# Changing an antibody Fv against a Methylobacterium DUF6894 protein

The target, a DUF6894 domain-containing protein from Methylobacterium: MPRYFFDIQDGIDVRDDQGIELPDMIAVRAEAHRALAELVSHQSQRGGAVQIRADVRDGEGERVLTATLLIVSEFLDEGRDGPGGH

The starting Fv, numbered sequentially along each chain: VH: EVQLLESGGGLVQPGGSLRLSCAASGFDILLSTLSWVRQAPGKGLEWVSSIRVLFDATYYADSVKGRFTISRDNSKNTLYLQMNSLRAEDTAVYYCARLHYQERDGELGMPVWGQGTTVTVSS VL: QAVLTQPASLSASPGASASLTCTLRSGINVGDYNIYWYQQKPGSPPQYLLRYKSDSDKQQGSGVPSRFSGSKDASANAGILLISGLQSEDEADYYCMIRLIDPYVFGGGTKLTVL

Structure prediction before any mutation:
Amino acid sequence: MPRYFFDIQDGIDVRDDQGIELPDMIAVRAEAHRALAELVSHQSQRGGAVQIRADVRDGEGERVLTATLLIVSEFLDEGRDGPGGH
Amino acid sequence: EVQLLESGGGLVQPGGSLRLSCAASGFDILLSTLSWVRQAPGKGLEWVSSIRVLFDATYYADSVKGRFTISRDNSKNTLYLQMNSLRAEDTAVYYCARLHYQERDGELGMPVWGQGTTVTVSS
Amino acid sequence: QAVLTQPASLSASPGASASLTCTLRSGINVGDYNIYWYQQKPGSPPQYLLRYKSDSDKQQGSGVPSRFSGSKDASANAGILLISGLQSEDEADYYCMIRLIDPYVFGGGTKLTVL
Repeated sequence: MPRYFFDIQDGIDVRDDQGIELPDMIAVRAEAHRALAELVSHQSQRGGAVQIRADVRDGEGERVLTATLLIVSEFLDEGRDGPGGH
Repeated sequence: EVQLLESGGGLVQPGGSLRLSCAASGFDILLSTLSWVRQAPGKGLEWVSSIRVLFDATYYADSVKGRFTISRDNSKNTLYLQMNSLRAEDTAVYYCARLHYQERDGELGMPVWGQGTTVTVSS
Repeated sequence: QAVLTQPASLSASPGASASLTCTLRSGINVGDYNIYWYQQKPGSPPQYLLRYKSDSDKQQGSGVPSRFSGSKDASANAGILLISGLQSEDEADYYCMIRLIDPYVFGGGTKLTVL
């Protein structure tokens, strides 16, 4: 079964030098999505913009997938009339 | 400061069970590979089990497969080792460790060992 | 055959140098691996000393004196821990380790005695 290496960028770069065995690129994408979701939910003290990237390499060292999770949020009362006007 | 702190060791009869805990502080276990390593009295170091936390990928020495289960609780930043069907040869000090250098983290990525917790399996 | 082989014991005099070897099994090339070294004193957990892959790719543990160094002997297929200027506190057990698929392997350890 092919081995894939998941490098994670979440404020800091984490290089994967061990890898995991996955059967195909559909499984690789699914695992990248699962990993990104877990990273977002694990870190509760994030601001209004969160970006985490997974860069996947194959056993020959070639980049075969990039997956990016981006969440941008803002409070809906921004810019309302009143004291402090945003 | 990066630290690992084991607990849960004790005296147990053959066939019994124990659950070891390893509380990590100073780093987030989610991006780490963490390990249990044991040392029988007067003997060398023996790798027992590892987990790549983000992928929940687990690895076991042949001597413990089917009897030991490594797991974690990311919300508690804690690693576990469930040991079942214990045998006299499982008697050892059990260390929790991060066994390899995480280059991107500099000094905070260096290998680190806990103090160990003693498991004695005896009739 | 053991993946990593270390001599069981080694003795050296204070002030001298000790060369501790960690020999990899045939079929596993020392050039491909980071060799990790740990020191263990009686009653204490192991402590990280250093990692060596090449002269341009190595790392000293925090607070580890520069008299501890790593190297490789390609002809012997071995990693080497050199301890120069031996002191009595260097008397300890020394373990080497490499990362494989399963994923860590330790040597059997060398007991260093400083006479």

The site combines a target helix (Glu31 to His42), strand residues Arg3, Phe6 and Ile8, and a loop (Ile12 to Ile20). Heavy CDR-H1 and CDR-H2 lay hydrophobic side chains against the helix and strand, while the loop meets all the heavy CDRs and light CDR-L3. All structures and binding effects here are computed predictions, not laboratory measurements.

## Heavy leucine 30 to isoleucine and aspartate 105 to serine

Together, heavy Ile30 and Ser105 are predicted to improve binding, and this mutant becomes the running best. In CDR-H1, Ile30 rests against target Glu38, Leu39 and His42, as leucine does. In CDR-H3, Asp105 only grazes target Ile12, whereas serine hydrogen-bonds to the backbone of target Asp13. Heavy Leu31, Thr33 and Gln102 also gain contacts. This mutant alone cannot credit either change.

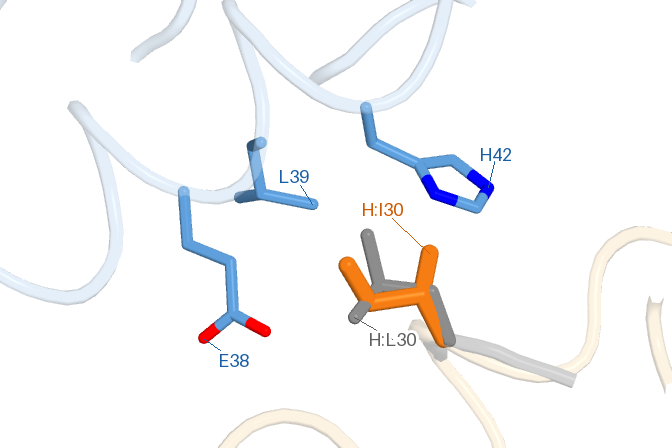
Heavy leucine 30 (gray) to isoleucine (orange), with target Glu38, Leu39 and His42 (blue). Here and below, any dashes link polar atoms that lie close in one sampled model; a bond that most other predictions lack is treated as absent in the text.

## Heavy tyrosine 59 to tryptophan

Tryptophan at heavy 59, in CDR-H2, is predicted to weaken binding, so tyrosine stays. The larger ring presses on target Gln18, which tyrosine only brushes, but heavy Gln102 loses target Val14. The local gain may not repay that loss.

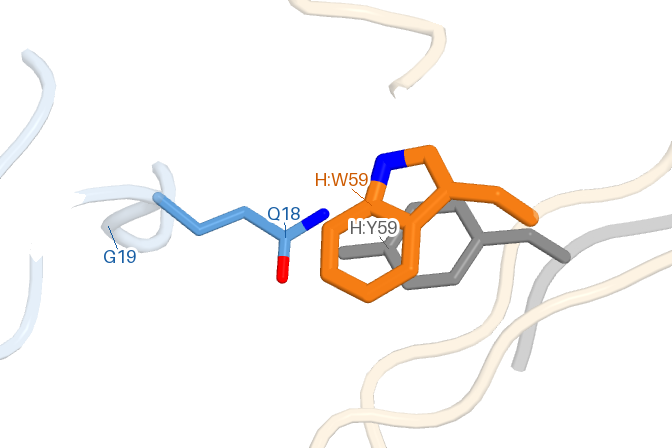
Heavy tyrosine 59 to tryptophan, with target Gln18 and Gly19.

## Heavy arginine 52 to lysine

Lysine at heavy 52 is predicted to strengthen binding and is kept. It preserves this CDR-H2 position's salt bridge to target Asp16, trading arginine's Gln18 contact and Gly19 backbone hydrogen bond for packing against Gly19 and Ile20. Light Arg99 now meets target Gln18, and light Asp102 forms a salt bridge with target Arg3. The slimmer cation may let CDR-L3 settle closer.

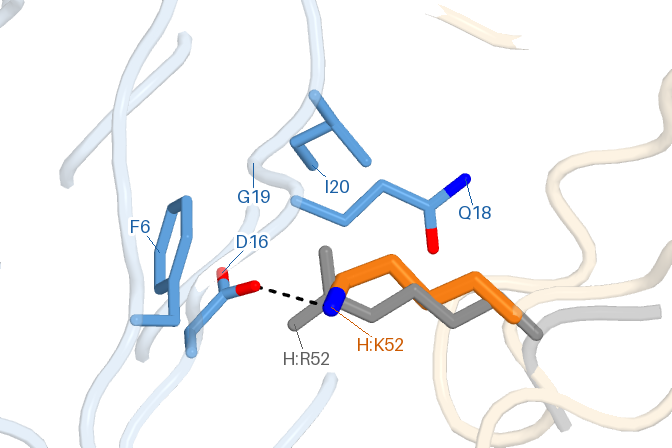
Heavy arginine 52 to lysine, with target Asp16, Gln18, Gly19 and Ile20.

## Light isoleucine 101 to threonine

Threonine at light 101, in CDR-L3, is predicted to improve binding and joins the running best. Isoleucine lies against target Arg3, threonine hardly reaches it, and heavy Arg104 loses a salt bridge to target Asp13. These losses do not explain the gain, though a small polar residue may suit the charged surroundings.

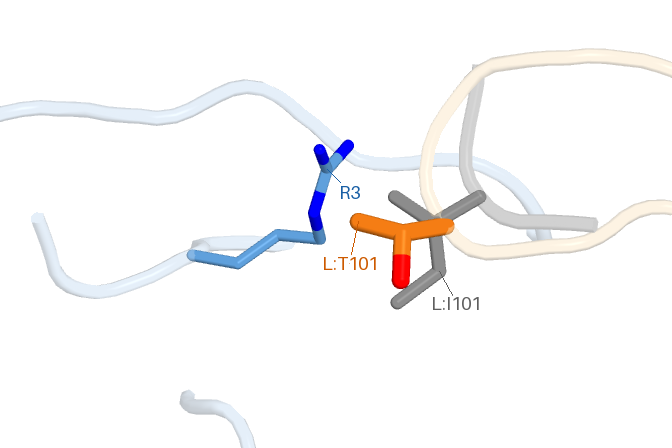
Light isoleucine 101 to threonine, with target Arg3.

## Heavy histidine 100 to aspartate

Placing aspartate at heavy 100 is predicted to impair binding, and histidine remains. Neither residue holds a steady target contact here, but heavy Thr33 loses its hydrogen bond to target Gln18, and heavy Glu103 loses its hold on target Arg15. Added negative charge may shift CDR-H3 against the aspartate-rich target loop.

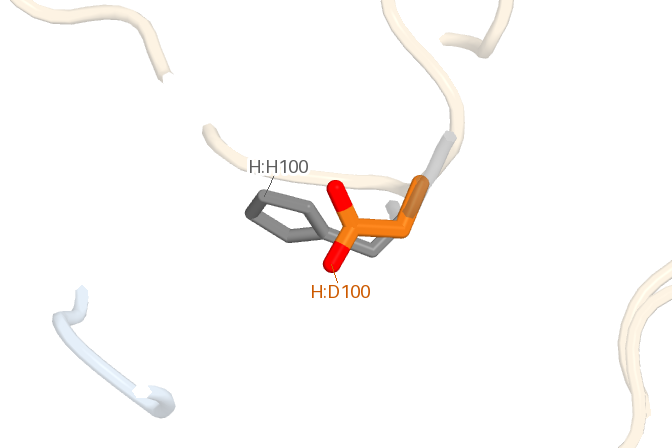
Heavy histidine 100 to aspartate, with no target residue near enough to draw.

## Heavy isoleucine 30 to leucine

Restoring heavy Leu30 is predicted to weaken binding, so isoleucine stays, now with support of its own. Both isomers touch target Glu38, Leu39 and His42, but in the mutant heavy Leu54 loses contact with target Glu38. Isoleucine branches nearer the backbone, which may position its neighbours better.

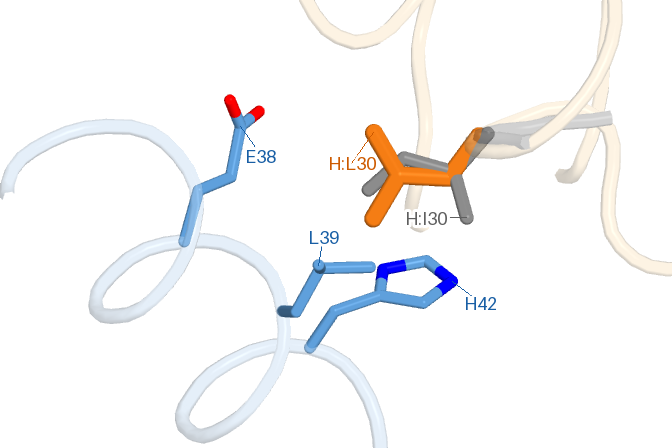
Heavy isoleucine 30 to leucine, with target Glu38, Leu39 and His42.

## Heavy leucine 31 to isoleucine

Isoleucine at heavy 31 is predicted to impair binding severely and is dropped. Leucine nestles among target Ile8, Ile12, Val14 and Leu39, while isoleucine only skims the last three. Heavy Ser105 also loses its hydrogen bond to target Asp13, although heavy Arg104 regains its salt bridge there. This hydrophobic patch seems to select for shape.

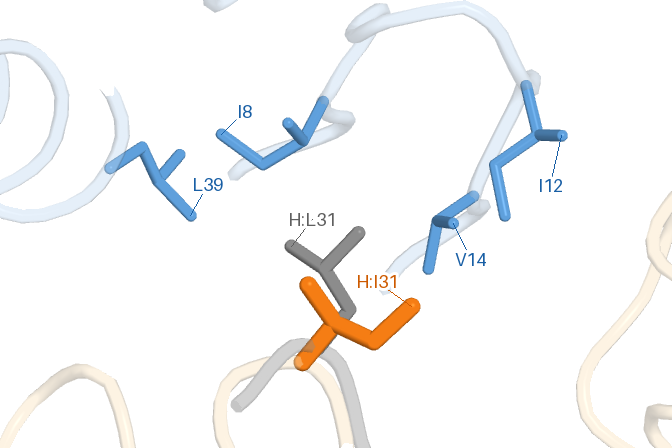
Heavy leucine 31 to isoleucine, with target Ile8, Ile12, Val14 and Leu39.

## Heavy isoleucine 30 to leucine and light threonine 101 to isoleucine

Returning to both heavy Leu30 and light Ile101 is predicted to weaken binding greatly, and neither is kept. Their own contacts stay the same, while light Arg99 swaps a hydrogen bond to the target Asp17 backbone for one to Gln18. The direction agrees with the single changes, but the contacts hardly explain the size.

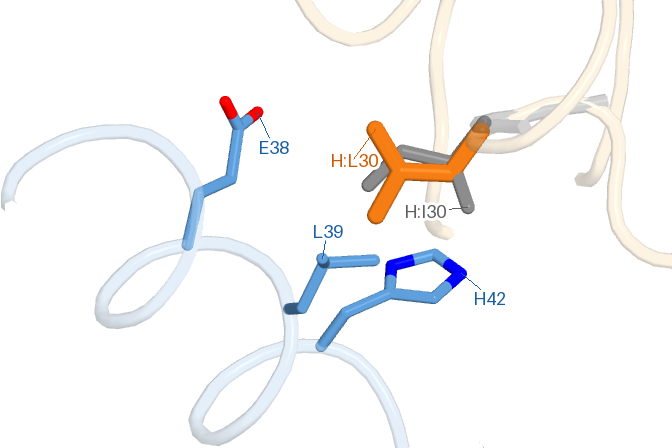
Heavy isoleucine 30 to leucine, with target Glu38, Leu39 and His42.

## Heavy glutamate 103 to isoleucine

In CDR-H3, isoleucine at heavy 103 is predicted to impair binding sharply, so glutamate stays. Glu103 leans on target Arg15, and their backbones share a hydrogen bond. Isoleucine touches Arg15 and Asp17 but lacks that bond. At target Asp13, the heavy Ser105 hydrogen bond again gives way to the heavy Arg104 salt bridge. Backbone pairing may matter more here than added packing.

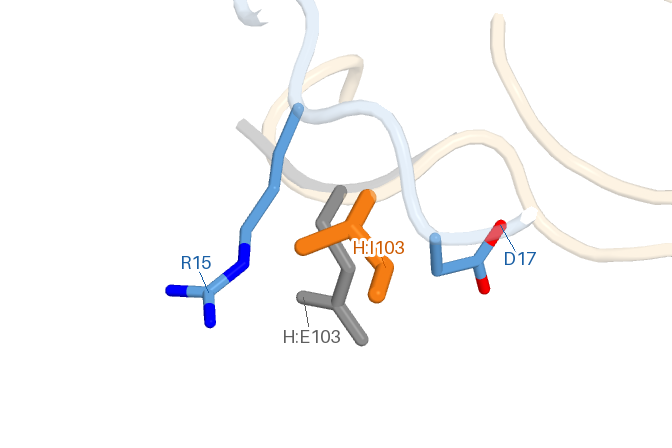
Heavy glutamate 103 to isoleucine, with target Arg15 and Asp17.

## Heavy aspartate 28 to leucine

Leucine at heavy 28, in CDR-H1, is predicted to weaken binding greatly and is discarded. Aspartate sits against target His42 and hydrogen-bonds to it, a bond leucine's side chain cannot make. The mutant cannot be placed reliably on the target, so its contacts are unknown.

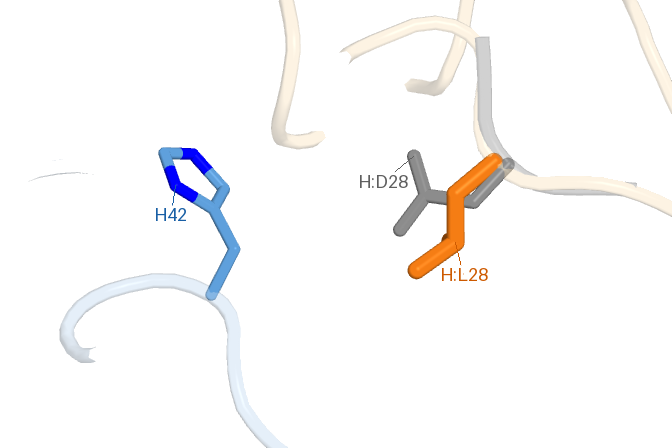
Heavy aspartate 28 to leucine, with target His42.

## Heavy aspartate 28 to asparagine

Asparagine at heavy 28 is predicted to impair binding severely, leaving aspartate in place. Despite its similar size, it makes no lasting contact with target His42, and gains by heavy Asn74 and Arg104 do not compensate. Both replacements remove the carboxylate, suggesting that its charge matters.

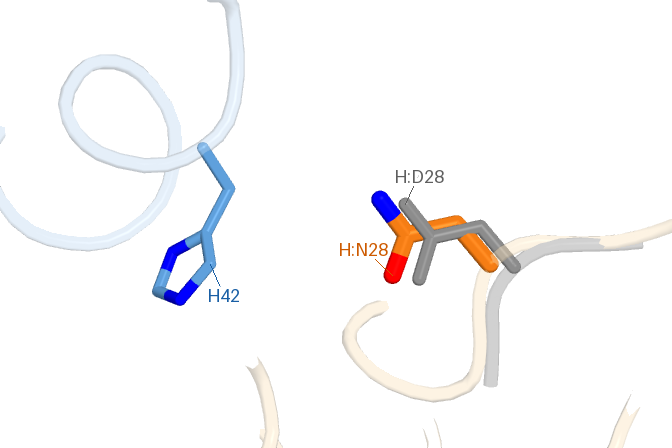
Heavy aspartate 28 to asparagine, with target His42.

## Heavy leucine 108 to phenylalanine and light threonine 101 to isoleucine

Combining heavy Phe108 with light Ile101 is predicted to weaken binding, and the running best stands. Neither residue at 108, in CDR-H3, engages the target steadily. Ile101 regains packing against target Arg3, while heavy Ser105 loses its bond to the target Asp13 backbone. Given the earlier preference for light Thr101, phenylalanine need not be responsible.

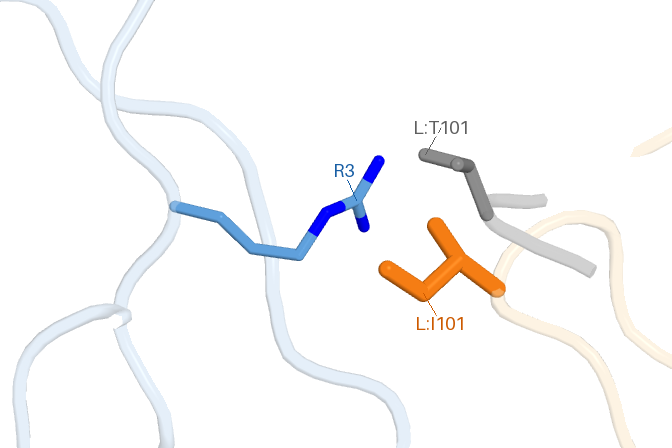
Light threonine 101 to isoleucine, with target Arg3.

## Heavy serine 32 to aspartate

Aspartate at heavy 32, in CDR-H1, is predicted to strengthen binding and is carried forward. Neither serine nor aspartate touches the target consistently. However, heavy Arg104 leaves target Arg15, a like charge, and settles against target Val14. The new carboxylate may help indirectly by steering Arg104 away from that repulsion.

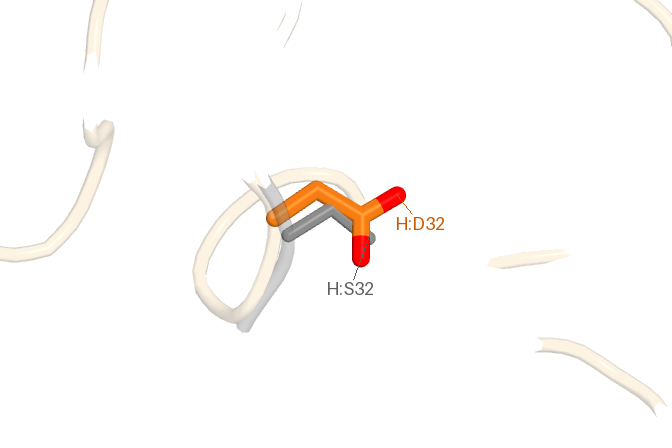
Heavy serine 32 to aspartate, with no target residue near enough to draw.

## Heavy leucine 54 to histidine

Histidine at heavy 54, in CDR-H2, is predicted to impair binding greatly, so leucine remains. Leucine fits among target Ile8, Ala35, Glu38 and Leu39, and its backbone hydrogen-bonds to target Arg34. A polar ring probably suits this largely nonpolar spot poorly, though the mutant's placement is too uncertain to confirm that.

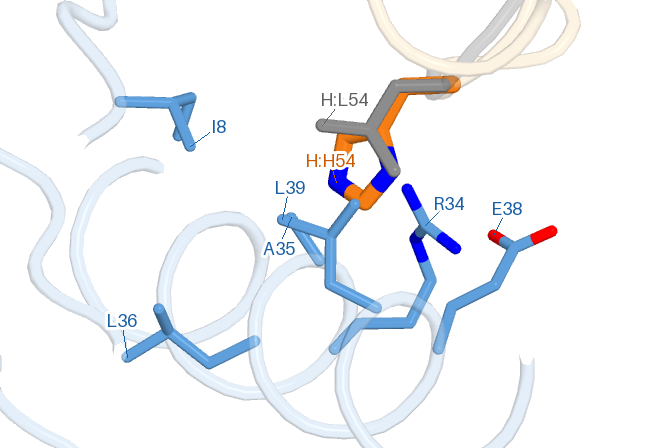
Heavy leucine 54 to histidine, overlaid on the running best's pose, with target Ile8, Arg34, Ala35, Glu38 and Leu39.

## Heavy threonine 33 to valine and light aspartate 102 to leucine

Heavy Val33 with light Leu102 is predicted to leave binding about the same, and the pair is not adopted. Valine still touches target Gln18 but loses threonine's hydrogen bond, and leucine gives up the salt bridge to target Arg3. New contacts from heavy Phe55 and light Arg99 and Thr101 may offset these losses.

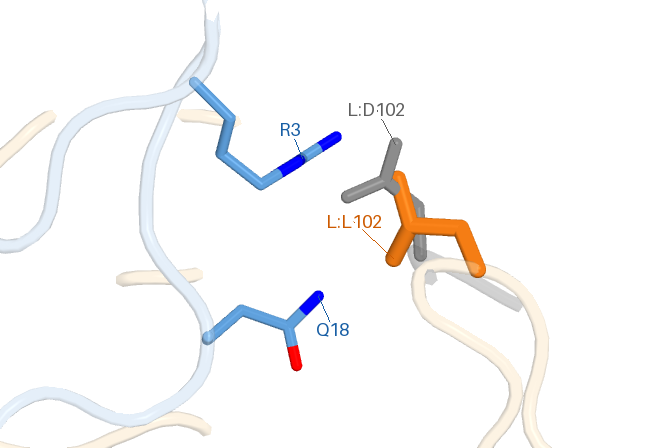
Light aspartate 102 to leucine, with target Arg3 and Gln18.

## What this target wants from a binder

The best design overall: VH: EVQLLESGGGLVQPGGSLRLSCAASGFDIILDTLSWVRQAPGKGLEWVSSIKVLFDATYYADSVKGRFTISRDNSKNTLYLQMNSLRAEDTAVYYCARLHYQERSGELGMPVWGQGTTVTVSS VL: QAVLTQPASLSASPGASASLTCTLRSGINVGDYNIYWYQQKPGSPPQYLLRYKSDSDKQQGSGVPSRFSGSKDASANAGILLISGLQSEDEADYYCMIRLTDPYVFGGGTKLTVL

It carries heavy Ile30, Asp32, Lys52 and Ser105 with light Thr101. It is predicted to bind far better than the start, and its interface is modelled with confidence.

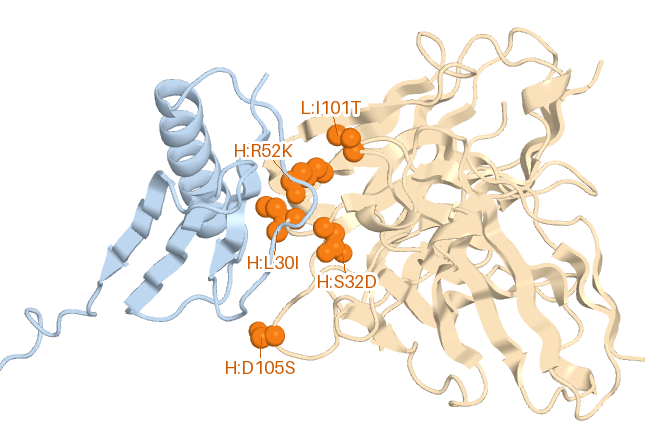
The final complex, with the target pale blue, the binder pale orange and the changed side chains as orange spheres.

Along the helix and strand, the predictions favor precisely shaped aliphatic residues, heavy Ile30, Leu31 and Leu54, plus the carboxylate of heavy Asp28 beside target His42. Heavy Phe55, Arg72 and Asn74 also make contacts here but are untested.

Along the loop, they favor heavy Lys52 opposite target Asp16, and a CDR-H3 that bonds to the target backbone through Glu103 and Ser105, although serine's own benefit is never isolated. Acidic heavy Asp32 and small, polar light Thr101 are favored despite little direct contact.

The predictions argue against swapping isomers at heavy 30 or 31, removing the charge at heavy 28, or introducing heavy His54, Trp59, Asp100 or Ile103. They also suggest judging each change across the whole interface, since added packing at one position often comes with lost contacts elsewhere.